Residue replacements in a nanobody designed against NIPSNAP

The target is NIPSNAP from Enterobacterales, possibly a single domain of the protein.

Target sequence: MKTVEILQYILRKGTGAAFHAIMQDISVPLHQQHGIDVVSFGNSLHDPDCYYLMRAFDNPESMATVLDSFYASADWRNGPREEIIHSIETKQ

Starting nanobody, numbered sequentially like the target: QVQLQESGGGLVQPGGSLRLSCAASGTTVSINTMGWYRQAPGKERELVASIFKKGATLYAESVEGRFTISRDNVKNTLYLQMNSLKPEDTAMYYCRDLNANSWGQGTQVTVSS

The two are predicted to dock like this:
């Protein structure tokens, strides 16, 4: 039984392609290095500034622990965090 | 209007070193997320090194310990120092500004005895 987190980001206008480049080549591989299963990610077909991220975890407790560890990591905080957060206008 | 121009590629023996340069205009290398990619014949382009806005760096496992990404704010230039080169490092190397989603035209690195 897996816990799946589904996130939708509304990005700052015109930033969708740059956001995806960082997600695809930096942020997603970094997730994987930290043991996080990124099931799906990408820009919306109809709005490149609308972005989806789907991550899977063993259970809700593991999800909280793994995400806390990941977001506290130096690789995240000193790497893609600032660009990722700056691009996001709305998170669901 | 972002322009990225790589140089410094060439033919080198296994175990040798090269330093690639990427001269940038229309963008500021020191405040952007920059990356070096490579594409070997018949393979997909892959990220080998990145440097973030605050200066931290990440490397692909295949080059970690051998390659060093850096930048010079005065010259607005990105570098890739490649040491202990292997035949597997043979590829076209590309500079990318990930914020501008802009690519250079590439410089060839060939590692052969």
């Amino acid at each position: 039984m897996k816990t799946v987190e589904i996130l939708q980001y509304i990005l700052r206008k015109g930033t969708g392609a740059a956001f995806h480049a960082i997600m695809q080549d930096i942020s997603v591989p970094l997730h994987q290095q930290h043991g996080i299963d990124v099931v799906s990610f990408g820009n919306s077909l109809h709005d490149p500034d609308c972005y989806y991220l789907m991550r899977a975890f063993d259970n809700p407790e593991s999800m909280a622990t793994v995400l806390d560890s990941f977001y506290a990591s130096a690789d995240w905080r000193n790497g893609p965090r600032e660009e990722i957060i700056h691009s996001i206008e709305t998170k669901q | 209007q972002v322009q990225l121009q790589e140089s410094g590629g060439g033919l080198v023996q296994p175990g040798g070193s090269l330093r690639l340069s990427c001269a940038a205009s229309g963008t500021t290398v020191s405040i952007n997320t920059m990356g070096w990619y490579r594409q070997a014949p018949g393979k997909e382009r892959e990220l080998v090194a990145s440097i973030f806005k605050k200066g931290a760096t990440l490397y692909a496992e295949s080059v970690e310990g051998r390659f060093t990404i850096s930048r010079d704010n005065v010259k607005n230039t990105l570098y890739l120092q490649m040491n202990s080169l292997k035949p597997e490092d043979t590829a076209m190397y590309y500079c990318r500004d990930l914020n501008a989603n802009s690519w250079g035209q590439g410089t060839q690195v060939t590692v052969s005895s």

All structures and binding effects here are computed, and it would take experiments to confirm them.

The first design puts R96L into CDR3 of the starting nanobody, our initial template, and the result is a large predicted loss. R96 forms a salt bridge with the target's D25, whereas with leucine the complex cannot be modelled with confidence. There are no reliable new contacts to read, but removing a positive charge beside an acidic residue is a plausible cause. The template keeps R96.

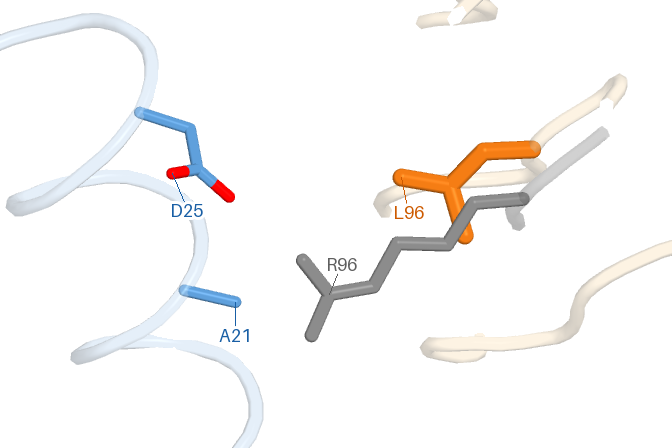
R96L near target A21 and D25, with the old side chain in gray, the new one in orange and target residues in blue. Dashes in these pictures mark polar contacts in a single prediction; the text counts only contacts that most of the models share.

With T33I in CDR1, computed binding goes up sharply. The threonine only grazes the target's I26, while isoleucine rests against target I22 and E83. Exchanging a hydroxyl for a longer hydrocarbon branch probably fills this space better and covers the nonpolar I22. Nearby, the nanobody's K53 switches its salt bridge from target E83 to E82. This design becomes the template.

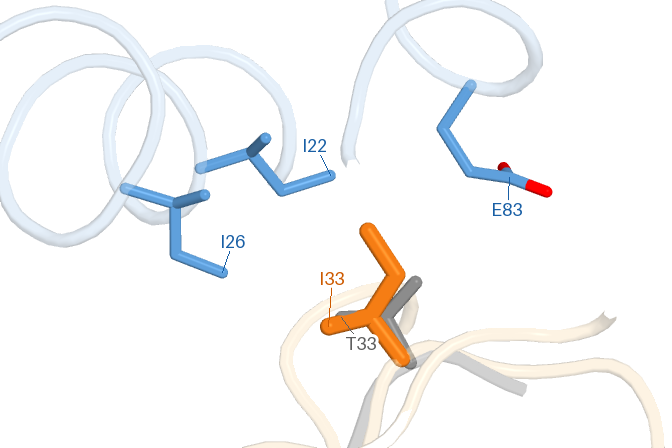
T33I with target residues I22, I26 and E83.

L58V, in CDR2, leaves computed binding essentially unchanged. Leucine lies against the target's L30, and the shorter valine makes no consistent contact with the target. Since the contact can go at no clear cost, it seems to contribute little. L58 stays in the template.

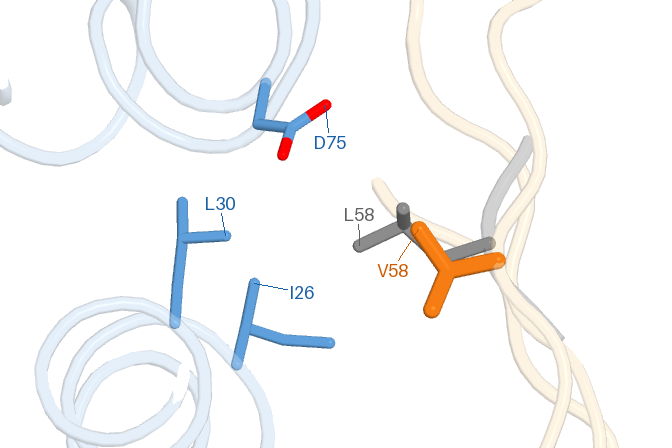
L58V with target residues I26, L30 and D75.

R96E brings a large predicted loss. The salt bridge to target D25 is gone, and again the model cannot settle on a trustworthy arrangement of the two proteins. Glutamate would put a negative charge near the aspartate, so repulsion is possible, although the leucine result suggests that losing the positive charge is damaging enough. The replacement is dropped.

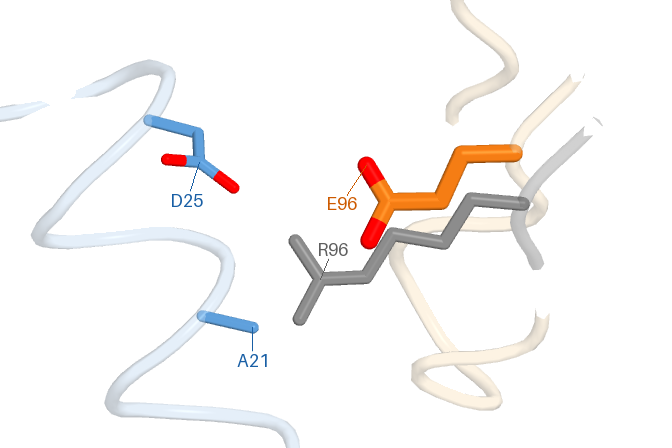
R96E with target residues A21 and D25.

Computed binding falls steeply with L98V in CDR3. In the template, L98 sits against the target's I22 and I26, but valine only skims A18, A21 and I22. It is a carbon shorter and branches closer to the backbone, so it probably lacks the reach to cover this hydrophobic patch. The nanobody's L58 picks up a contact with target I26, which evidently does not compensate. L98 is retained.

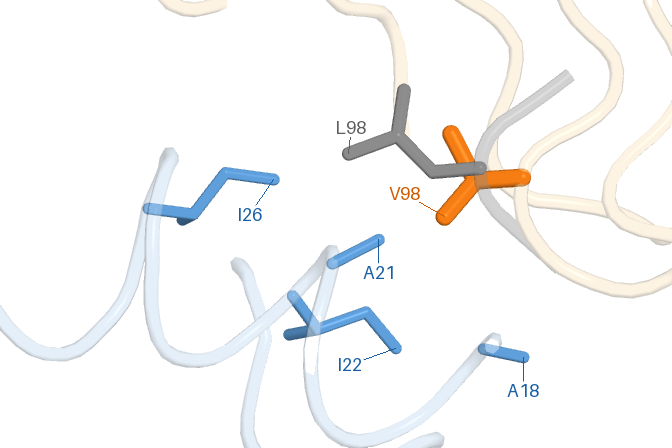
L98V with target residues A18, A21, I22 and I26.

Next door, N99F gives a large predicted loss. Asparagine hydrogen-bonds to the target's E83. Phenylalanine still touches that glutamate but has no donor to offer it, so the likely problem is a bulky nonpolar ring taking the place of a polar partner for the carboxylate. The template keeps N99.

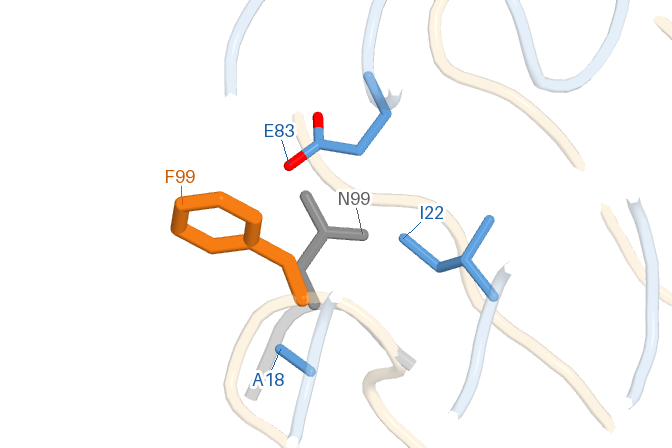
N99F with target residues A18, I22 and E83.

For F52N, in CDR2, computed binding goes down. The phenylalanine ring lies across the target's I26, G79 and P80, while asparagine instead hydrogen-bonds to the backbone of N78 and G79. The nanobody also gains a hydrogen bond from K54 to the backbone of target R77, and a contact between its N101 and target A17. These additions apparently do not repay the lost ring, perhaps because polar groups must give up bonds to water before they can pair with each other. F52 stays.

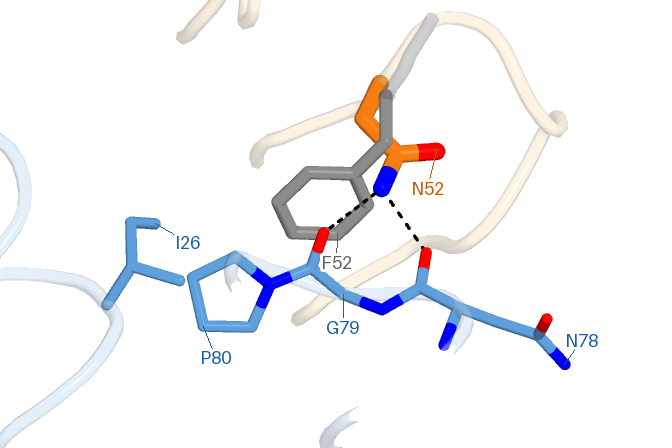
F52N with target residues I26, N78, G79 and P80.

N101M in CDR3 makes no clear difference to computed binding. Asparagine touches the target's A18, and methionine extends over A17, A18 and A21. Elsewhere, nanobody L47 meets target I26 and nanobody L58 meets target D75. The contacts do not explain why the broader coverage earns nothing, and the template is left as it is.

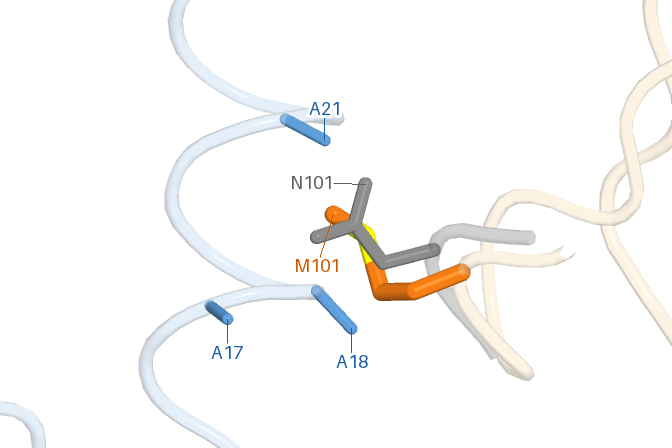
N101M with target residues A17, A18 and A21.

N99D produces a large predicted loss. Aspartate is almost the same shape as asparagine, but it replaces the amide that donates a hydrogen bond to target E83 with a negative charge close to that glutamate. The nanobody's K53 also moves its salt bridge from target E82 back to E83. Repulsion probably adds to the cost of the missing bond, and taken with N99F, this suggests that the amide itself matters. N99 remains.

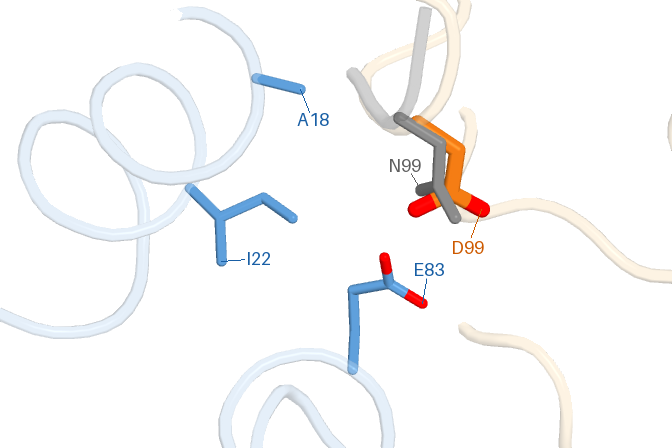
N99D with target residues A18, I22 and E83.

With F52I, computed binding drops a long way. Of the target surface that phenylalanine covers, I26, G79 and P80, isoleucine holds on to G79 alone, though the nanobody's L58 now reaches I26. Being hydrophobic does not seem to be enough here. A flat ring can lie along glycine and proline in a way that a branched chain probably cannot, and the template keeps its phenylalanine.

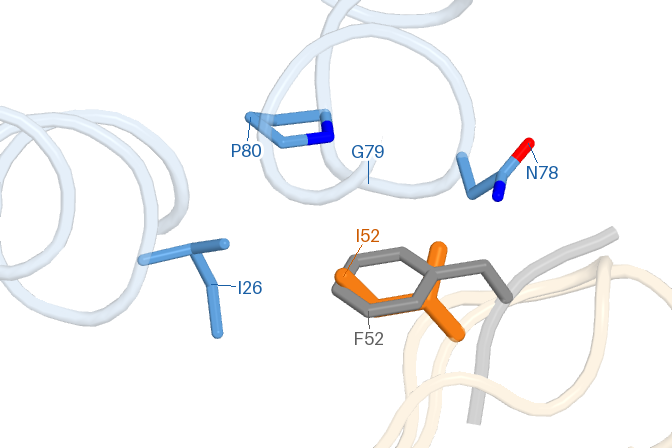
F52I with target residues I26, N78, G79 and P80.

F52T leads to a large predicted loss. The nanobody docks differently, with threonine against the target's A18 and A21, away from the ring's site at I26, G79 and P80. These new contacts belong to another binding arrangement, so they are not a local substitute for the old ones. The shift suggests that F52 helps to orient the nanobody, and it is kept.

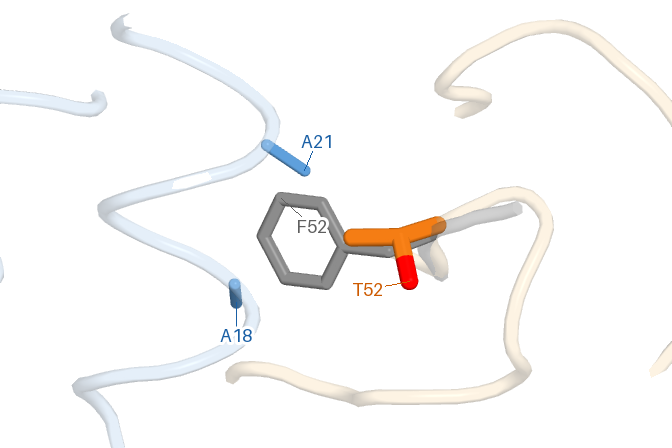
F52T with target residues A18 and A21, the old binder superimposed on the new pose.

R96K holds computed binding about level. Arginine's salt bridge to target D25 is no longer seen, and lysine just brushes A21. Since leucine and glutamate both bring large predicted losses, the reasonable inference is that a positive charge in this neighborhood matters more than that particular salt bridge. With no gain on offer, the template stays with R96.

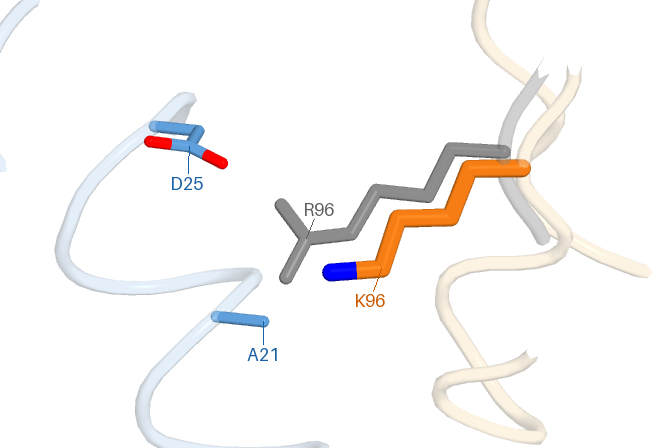
R96K with target residues A21 and D25.

L58K gives a predicted gain. Leucine's contact with the target's L30 is exchanged for a hydrogen bond from lysine to target Q33. This fits the valine result, where the L30 contact looked dispensable: a long, flexible side chain can probably give it up cheaply and reach a polar partner instead. The template now carries T33I/L58K.

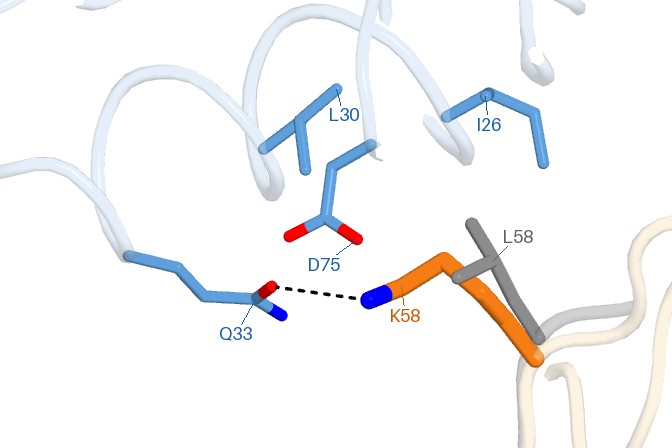
L58K with target residues I26, L30, Q33 and D75.

L98W sends computed binding far down. Tryptophan keeps leucine's contacts with target I22 and I26, spreads onto A21 and D25, and hydrogen-bonds to D25. The nanobody's I33 gains a contact with target I26, while its framework residue L47 loses the one with D25. The contacts alone do not account for so large a drop, but the big ring may crowd its neighbors around D25. With valine apparently too short, leucine looks well sized for the site and is retained.

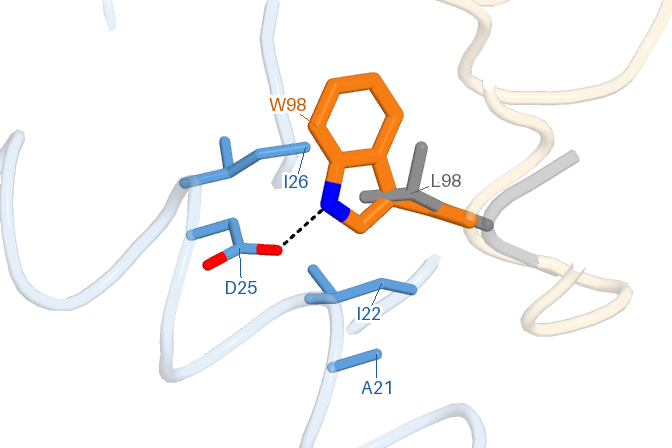
L98W with target residues A21, I22, D25 and I26.

S50G in CDR2 results in a predicted loss. Serine makes only glancing contact with the target's I26, and glycine has no lasting contact at all. That small difference hardly explains the result. Glycine may loosen the strand leading to F52 or leave a small cavity, but both ideas are conjecture. S50 stays.

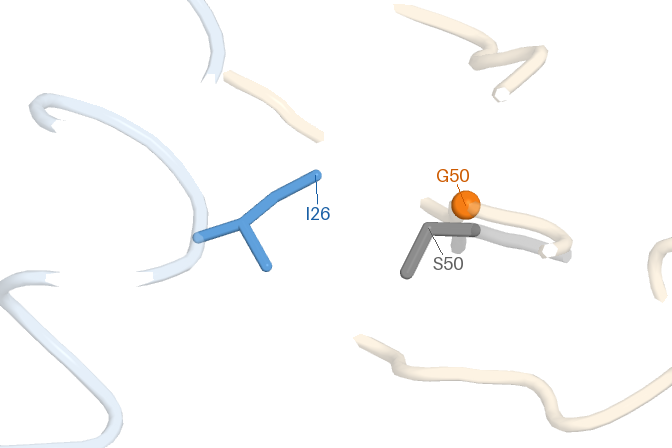
S50G with target residue I26.

Computed binding goes down heavily with N99W. The hydrogen bond to target E83 disappears, and tryptophan lies against T15, A18, I22 and S87 instead, while the nanobody's N101 loses touch with target A18. As with phenylalanine, added bulk does not appear to substitute for a small neutral amide. The template keeps N99.

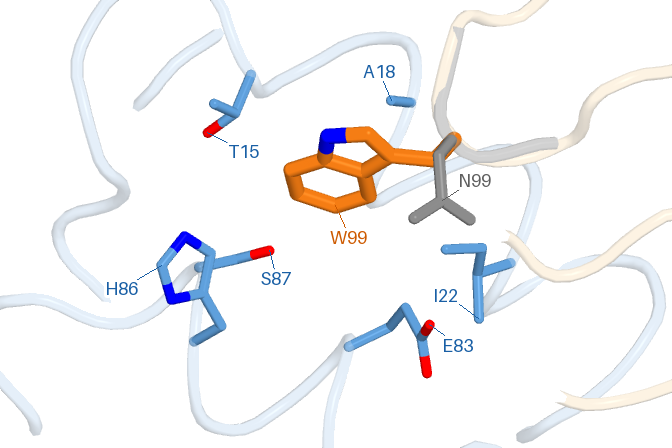
N99W with target residues T15, A18, I22, E83, H86 and S87.

With K53P in CDR2, computed binding goes up. Lysine lies along the target's E82 and forms a salt bridge with it, whereas proline sits against E83. The lysine has already switched between these glutamates from one design to another, so its salt bridge may be worth little. Proline may help by stiffening the loop right after F52, though the contacts cannot establish that. The replacement joins the template.

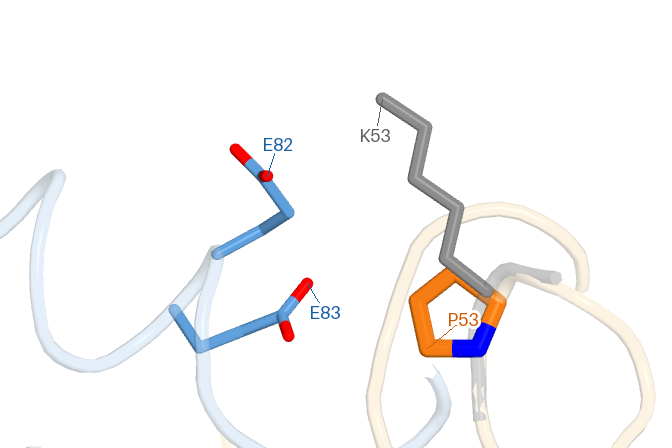
K53P with target residues E82 and E83.

The best design overall is T33I/K53P/L58K, with a large predicted gain over the starting nanobody and a confidently modelled interface.

Final sequence: QVQLQESGGGLVQPGGSLRLSCAASGTTVSINIMGWYRQAPGKERELVASIFPKGATKYAESVEGRFTISRDNVKNTLYLQMNSLKPEDTAMYYCRDLNANSWGQGTQVTVSS

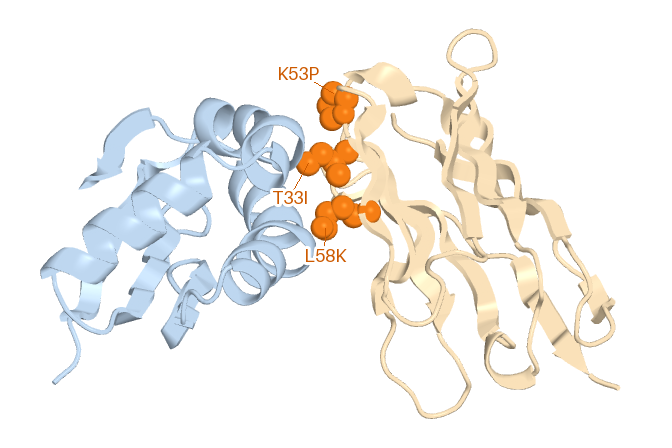
The whole final complex, with the target in pale blue, the nanobody in pale orange and the side chains that differ from the start as orange spheres.

The predictions favor a binder that closely covers the target's helical surface around I22, I26, G79 and P80. On the nanobody, that means isoleucine at 33, which touches I22, I26, P80 and E83 in the final model, phenylalanine at 52 across I26, G79 and P80, and leucine at 98 against I22 and I26. Shape appears to matter as much as hydrophobicity, since smaller side chains at 52, and either valine or tryptophan at 98, all lower computed binding.

Around that patch, the models favor a positive charge at nanobody position 96, near target D25, with arginine and lysine about equal. The framework residues Y37 and L47 also meet D25, Y37 through a hydrogen bond, but neither was varied. Lysine at 58 is preferred for reaching target Q33, proline at 53 beside target E83, and serine over glycine at 50. Asparagine at 99 outperforms each alternative tried, although its hydrogen bond to E83 is not among the steady contacts of the final model.

The predictions argue against acidic side chains facing target D25 or E83, leucine at nanobody position 96, and aromatic rings at 99. They also give no reason to pursue contact for its own sake: methionine at 101 touches more of the target for no predicted gain, and tryptophan at 98 or 99 does so at a large predicted loss.